Substitutions in a minibinder against a Roseivirga four-helix bundle protein

The target was a four-helix bundle protein from Roseivirga.

Target sequence: MQNFKELRVWQRTRVLVKQVYLLTTECPNSEKYNLSSQMEYSAVSGMSSIAVGSGRGSDIDFSRFLNMSLGSAHRTESQQIVLCDLGNSSEDTLGQFTSELSEIVRMIVPLIKKLRNN

Starting binder sequence: MSEMVKMYKEQLEEIKEVRKESRERFLKGVEKGELSKEDIEFYEDYMKFLDEVIEIIKILLEKELNQ

The two are predicted to dock like this:
């Protein structure tokens, strides 16, 4: 059961990073390049936190890395909103990204609570 | 530019170290006969995930070096 949840989280994180990469490929302007680079790093940092945490033998340690990944995902979302406001991202693309983030949050938040209560 | 490159290089080294440590723990478990079938399957899936993470970081690092 726990292995299924980790596999789903891993898969969703990869989808989110891919969406970020595709979005940032459409942004050639130099001002938008800096924000795009920060967004790419934030998304990859979230995935890396999950990767590091998944190898931990401690529930408390794993929950800490999962919390870090949530912070990274929300930071990535904030950056995508700015890209949309600057005209480099459609409202439809923002909606798709927000939907993917919501799926990740729906998987991670209960997992954090379970790890901390056990 | 060098800050992003530095950040990706550090992240890449961290994931590589995590992979190495996980492999060492796994091999010790095999030697002691302490691993279930589920433990082995998790390890295999985890190594695959870590390799994918490493590949993505390498791609983004190369992108930063070329800009």
């Amino acid at each position: 059961m726990q292995n299924f949840k980790e596999l789903r989280v891993w898969q969703r994180t990869r989808v989110l990073v891919k969406q970020v990469y595709l979005l940032t490929t459409e942004c050639p302007n130099s001002e938008k390049y800096n924000l795009s680079s920060q967004m790419e790093y934030s998304a990859v940092s979230g995935m890396s936190s999950i990767a590091v945490g998944s190898g931990r033998g401690s529930d408390i340690d794993f929950s800490r890395f999962l919390n870090m990944s949530l912070g990274s995902a929300h930071r990535t979302e904030s950056q995508q909103i700015v890209l949309c406001d600057l005209g480099n991202s459609s409202e439809d693309t923002l909606g798709q990204f927000t939907s993917e983030l919501s799926e990740i949050v729906r998987m991670i938040v209960p997992l954090i609570k379970k790890l901390r209560n056990n | 530019m060098s800050e992003m490159v530095k950040m990706y290089k550090e992240q890449l080294e961290e994931i590589k170290e995590v992979r190495k440590e996980s492999r060492e723990r796994f091999l010790k478990g095999v030697e002691k006969g302490e691993l279930s079938k589920e433990d082995i399957e998790f390890y295999e899936d985890y190594m695959k995930f870590l390799d994918e993470v490493i590949e993505i970081i390498k791609i983004l690092l190369e992108k930063e070096l070329n800009q």

All structures and outcomes were computed rather than measured, with the effect of each mutant inferred from its predicted complex.

(1) Carrying Glu38 to Tyr and Ile56 to Val, the binder was predicted to interact far more weakly than the starting design, which remained the current lead. Both positions lay in the binder's second helix, where Glu38 had grazed target Asn3 and Ile56 had packed against target Val17 and Met47. The shorter valine may have underfilled this hydrophobic patch, but the mutant could not be placed reliably on the target, and neither substitution was tested alone.

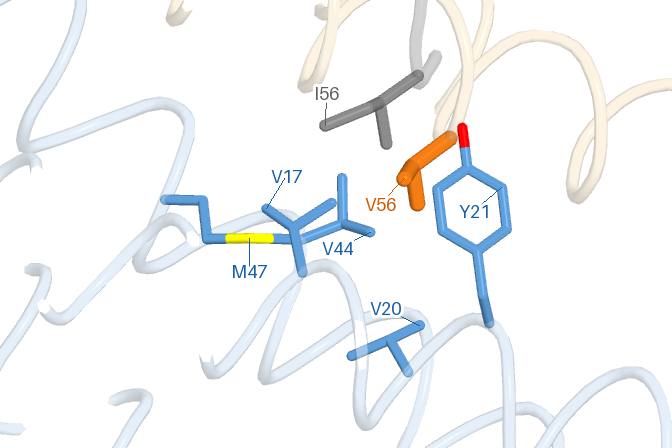
Ile56 to Val near target Val17 and Met47, with the old side chain gray, the new one orange and target residues blue. Only one of the repeated predictions is pictured each time, with dashes for its possible hydrogen bonds; the text counts only contacts that most of the models share.

(2) Phe42 to Asn with Lys63 to Arg amounted to a large loss in predicted binding, and no dependable complex emerged. In the second helix, Phe42 had rested against target Asn3, Glu6 and Trp10, while Lys63 had formed a salt bridge with target Glu40. Since arginine preserves the charge, removal of the aromatic ring seemed the likelier cause.

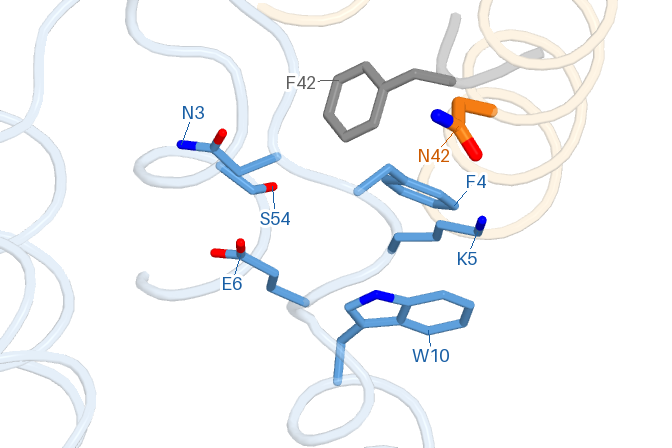
Phe42 to Asn near target Asn3, Glu6 and Trp10.

(3) Gln11 to Ser with Glu14 to Trp gave what was likely a far poorer binder than the current lead. In the first helix, Gln11 had hydrogen-bonded to target Ser45 and packed on target Ser48, and Glu14 had lain against target Val52. Serine may have been too short or tryptophan too bulky, but the modelled placement was too uncertain to tell.

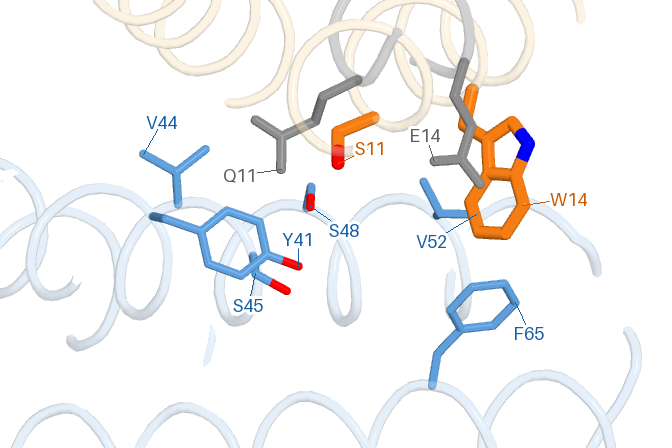
Gln11 to Ser and Glu14 to Trp near target Ser45, Ser48 and Val52.

(4) Arg25 to Ser and Tyr46 to Leu, placed in the current lead, appeared strongly unfavorable to predicted binding and left no well-defined complex. Arg25, in the first helix, had hydrogen-bonded to the backbone of target Gly55. Tyr46, in the second, had packed against target Trp10, Ala51, Ser54 and Gly55 and hydrogen-bonded to the backbone of Ala51 and Gly55. Serine lacks arginine's reach and leucine has no polar tip, so the binder probably lost its hold on the end of this target helix.

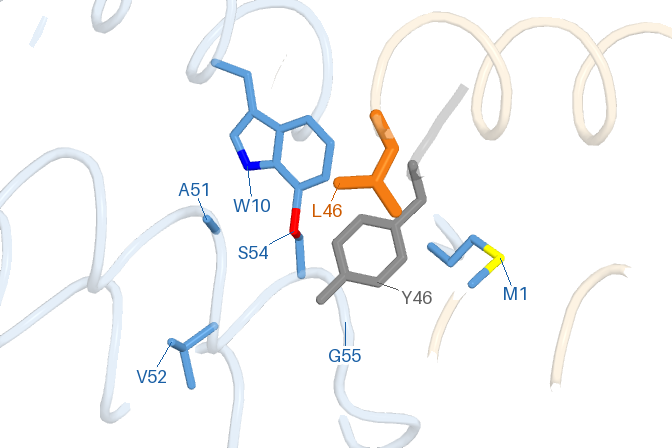
Tyr46 to Leu near target Trp10, Ala51, Ser54 and Gly55.

(5) With Tyr46 to Glu and Lys63 to His, the binder formed a predicted interaction far weaker than that of the current lead. No trustworthy binding mode was found. Glutamate replaced the ring beside target Trp10 with a charge that is costly to bury, and the shorter, mostly neutral histidine was a poor candidate for the salt bridge to target Glu40. Either could have been responsible.

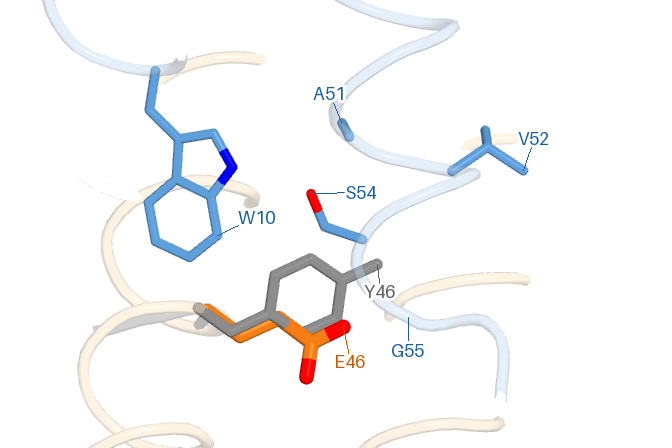
Tyr46 to Glu, overlaid on the earlier design's pose, near target Trp10, Ala51 and Gly55.

(6) As modelled, Phe42 to Tyr with Asp45 to Ala was a gain for binding, and this mutant became the current lead. Tyr42 kept the packing on target Glu6 and Trp10, exchanged target Asn3 for Gln2, and added a hydrogen bond to Glu6. One turn along, Ala45 only brushed target Leu7 and Trp10, whereas Asp45 had packed on Leu7. Binder Tyr46 stopped packing on target Ala51. The new hydroxyl may have helped, as may replacing a charge beside a leucine with helix-favoring alanine.

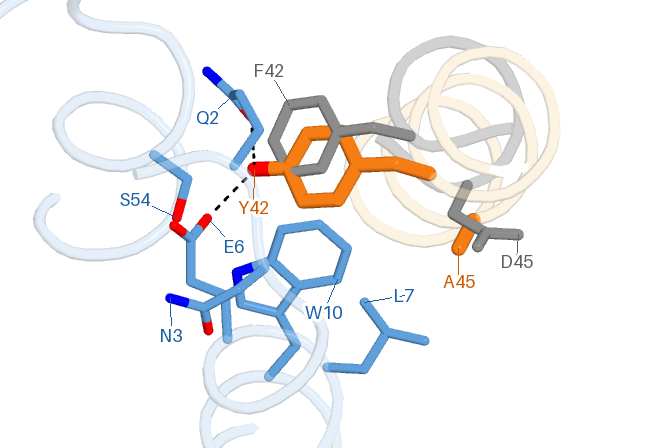
Phe42 to Tyr and Asp45 to Ala near target Gln2, Glu6, Leu7 and Trp10.

(7) Glu41 to Ala with Glu64 to Thr produced a binder predicted to be on par with the current lead, and the pair was not retained. Binder position 41 made no persistent target contact with either side chain. Glu64, late in the second helix, had hydrogen-bonded to target Ser37 while sitting near the like charge of target Glu40, and Thr64 did neither. The lost bond and the relieved repulsion may have offset each other.

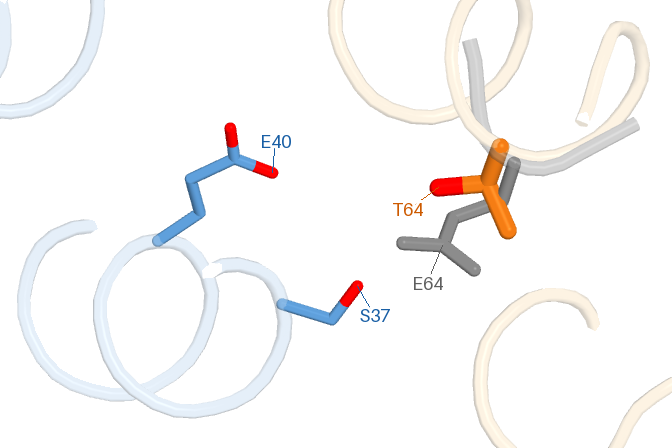
Glu64 to Thr near target Ser37 and Glu40.

(8) It seemed that Tyr8 to Phe with Ala45 to Pro was unfavorable to predicted binding. Tyr8, in the first helix, had packed on target Tyr41 and Val44 and hydrogen-bonded to the Tyr41 backbone; Phe8 kept only the packing on Tyr41. Pro45 grazed the target much as alanine had, but proline tends to distort a helix. Either defect might have outweighed the new packing of binder Gln11 on target Val44 and binder Phe49 on target Ile50.

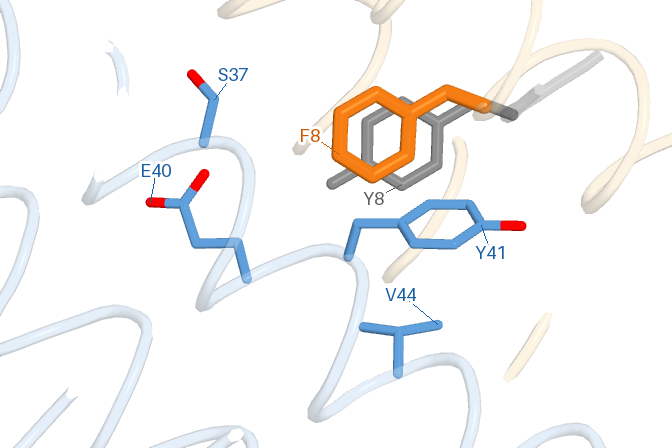
Tyr8 to Phe near target Tyr41 and Val44.

(9) Bearing Gln11 to Ala and Tyr42 to His, the binder was expected to engage the target more weakly than the current lead did. Ala11 lost the hydrogen bond to target Ser45 and scarcely reached target Ser48. His42 still hydrogen-bonded to target Glu6 and packed on target Trp10, but its other packing shifted from target Gln2 and Glu6 to Asn3. Both new side chains were smaller, suggesting a less well-filled interface.

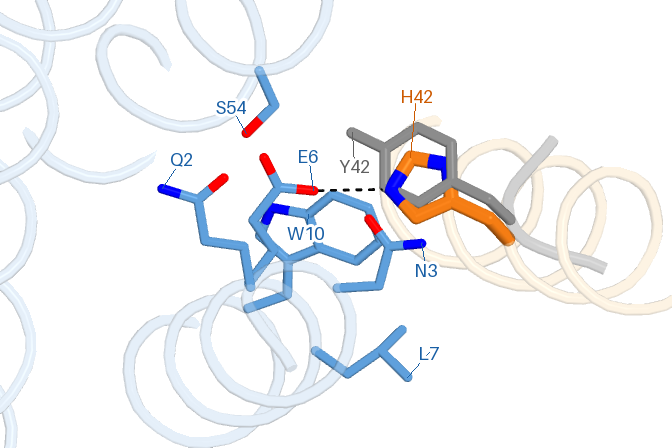
Tyr42 to His near target Asn3, Glu6 and Trp10.

(10) Tyr8 to Trp with Gln67 to Val counted as a loss for predicted binding. Trp8 packed on target Glu40, Tyr41 and Val44 but made no hydrogen bond to the Tyr41 backbone, and binder Leu60 lost its packing on Val44. At the binder's C terminus, Val67 gave up the contact with target Tyr33 and only skimmed target Glu31. As with phenylalanine, an aromatic ring at position 8 may not have sufficed without the tyrosine hydroxyl, although both mutants carried a second change.

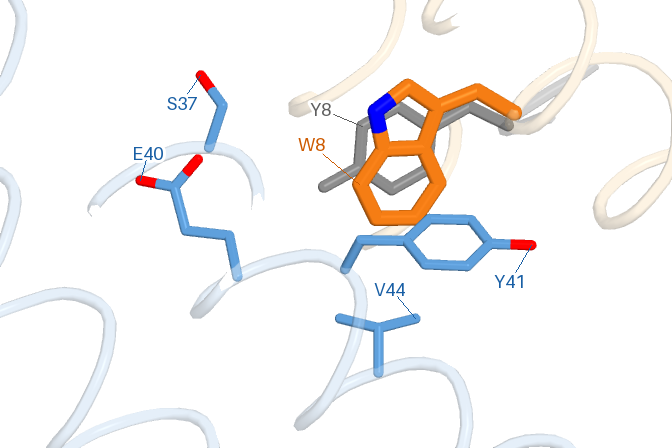
Tyr8 to Trp near target Glu40, Tyr41 and Val44.

(11) Glu14 to Met with Tyr46 to Asn yielded a binder predicted to be far poorer than the current lead. Met14 packed on target Val52 as glutamate had. Asn46 still touched target Trp10 and hydrogen-bonded to target Ser54, but lost the backbone bonds to target Ala51 and Gly55. Packing shifted elsewhere, and the bond from binder Tyr8 to target Tyr41 disappeared. Shortening residue 46 was the more plausible cause, perhaps by altering how the whole binder sat.

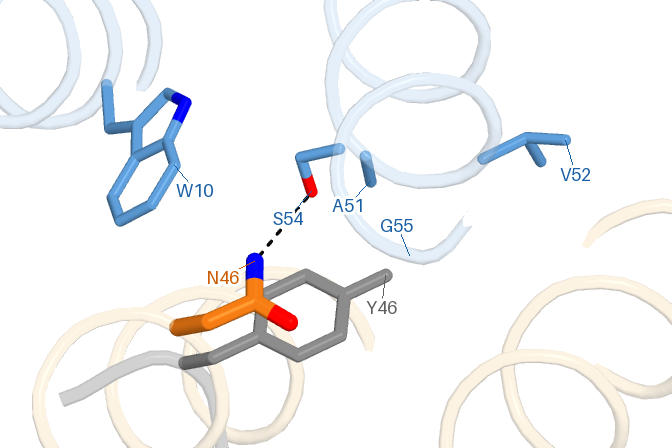
Tyr46 to Asn near target Trp10, Ala51, Ser54 and Gly55.

(12) Arg25 to Lys and Ile56 to Lys together appeared highly detrimental to modelled binding, with no credible arrangement of the two chains. Lys25 preserved the charge, though not necessarily the hydrogen bond to target Gly55. Lys56 put a charge where isoleucine had met the nonpolar target residues Val17 and Met47, and was chemically the more suspect change.

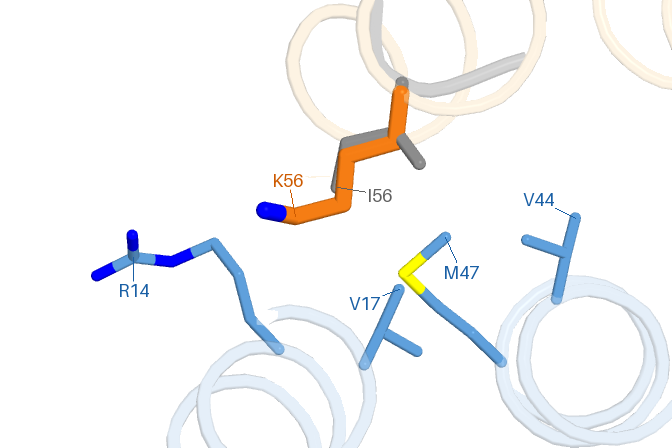
Ile56 to Lys, overlaid on the earlier design's pose, near target Val17 and Met47.

(13) Carrying Glu38 to Met and Lys63 to Met, the binder was predicted to associate far more weakly than the current lead, and its position on the target was unresolved. Glu38 had made no lasting target contact, which pointed to the salt bridge between Lys63 and target Glu40, a bond methionine cannot form. Glu38 had also been replaced in mutant 1, however, so an indirect role for it could not be excluded.

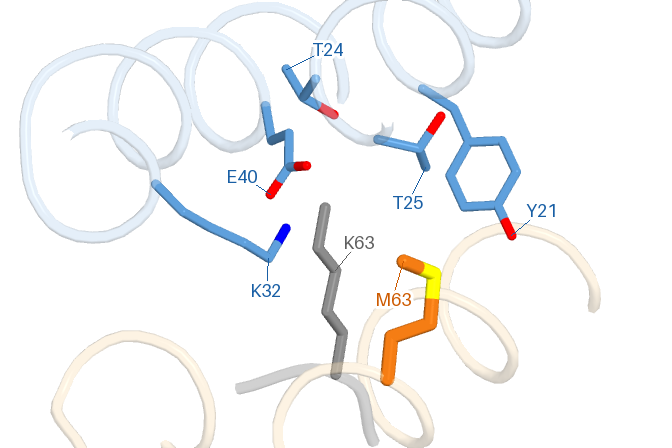
Lys63 to Met near target Tyr21, Lys32 and Glu40.

(14) In the prediction, Gln11 to Met with Gln67 to His was a gain for binding, and both were carried forward in the new lead. Met11 gave up the hydrogen bond to target Ser45 but packed across target Tyr41, Val44, Ser45 and Ser48. His67 rested on target Tyr33, as glutamine had. Broader nonpolar coverage at position 11 offered the simplest explanation and fitted the losses seen with the shorter serine and alanine, though a contribution from His67 remained possible.

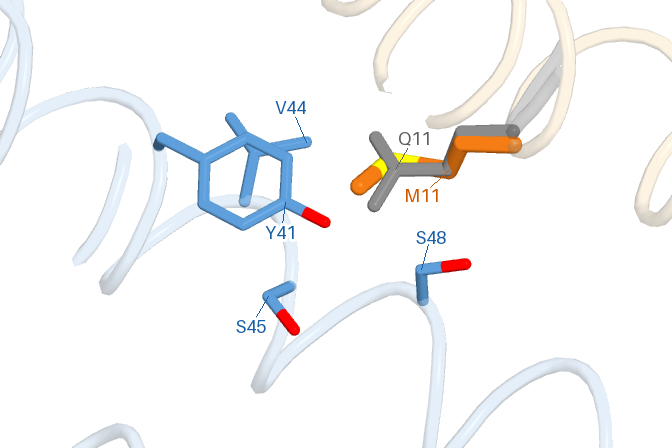
Gln11 to Met near target Tyr41, Val44, Ser45 and Ser48.

(15) Phe49 to Trp with Val53 to Glu made what was likely a much poorer binder than the current lead, and no convincing complex was predicted. In the middle of the second helix, Phe49 had packed on target Trp10, Met47 and Ala51, and Val53 on Met47. The larger ring may have crowded this hydrophobic center, or the glutamate may have been unable to shed its water there.

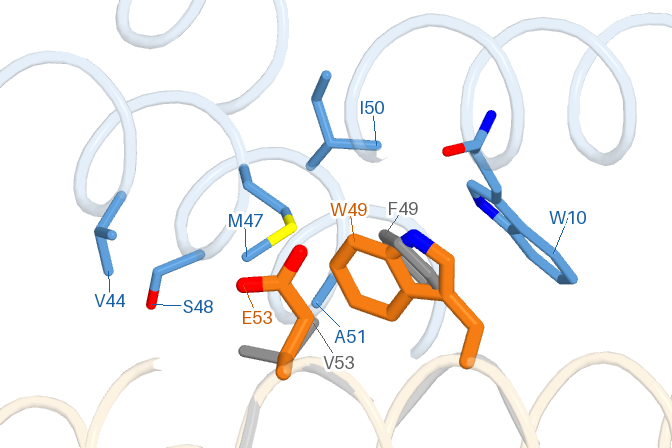
Phe49 to Trp and Val53 to Glu, overlaid on the earlier design's pose, near target Trp10, Met47 and Ala51.

(16) Introduced into the current lead, Tyr42 to Ser and Tyr46 to Thr seemed very unfavorable to predicted binding. Ser42 left target Glu6 and Trp10, instead touching target Met1 and hydrogen-bonding to the backbone of target Gln2. Thr46 lost its backbone hydrogen bonds and only brushed target Ser54 and Gly55. More distant contacts also lapsed, including binder Ile56 with target Val17. Small hydroxyl residues apparently could not replace the tyrosines' reach and surface.

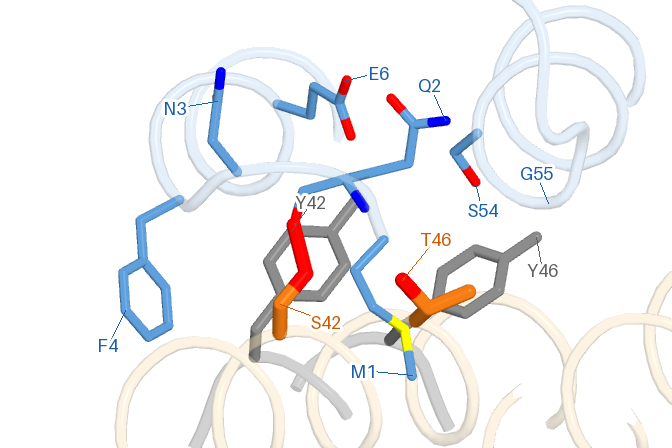
Tyr42 to Ser and Tyr46 to Thr near target Met1, Gln2, Glu6, Ser54 and Gly55.

The best design overall was mutant 14, which differed from the start by Gln11 to Met, Phe42 to Tyr, Asp45 to Ala and Gln67 to His. It was predicted to bind far better than the starting design, through a confidently modelled interface.

Final binder sequence: MSEMVKMYKEMLEEIKEVRKESRERFLKGVEKGELSKEDIEYYEAYMKFLDEVIEIIKILLEKELNH

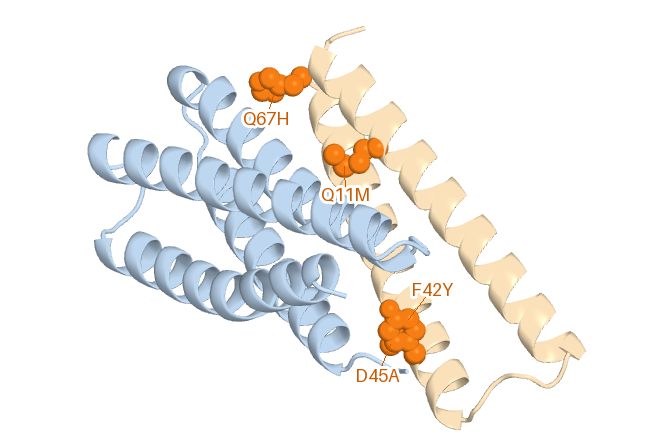
The final complex, with the target pale blue, the binder pale orange and side chains that differ from the start as orange spheres.

Although substitutions were only tested in pairs, the predictions favored a hydrophobic center bordered by side chains that both packed and formed polar bonds. The center comprised binder Phe49, Val53, Ile56 and Leu60, facing target Trp10, Val17, Tyr21, Val44 and Met47, with the long, nonpolar Met11 covering target Tyr41 to Ser48. Tyrosine was preferred at binder positions 8, 42 and 46, where it hydrogen-bonded to the target's Tyr41 backbone, Glu6, and Ala51 and Gly55 backbone, respectively. At the edges, the predictions favored keeping binder Arg25 by target Gly55 and binder Lys63 by target Glu40, whereas binder positions 41 and 64 appeared tolerant. They argued against replacing Tyr46, small residues at 11 or 42, charges at 53 or 56, and proline within the second helix.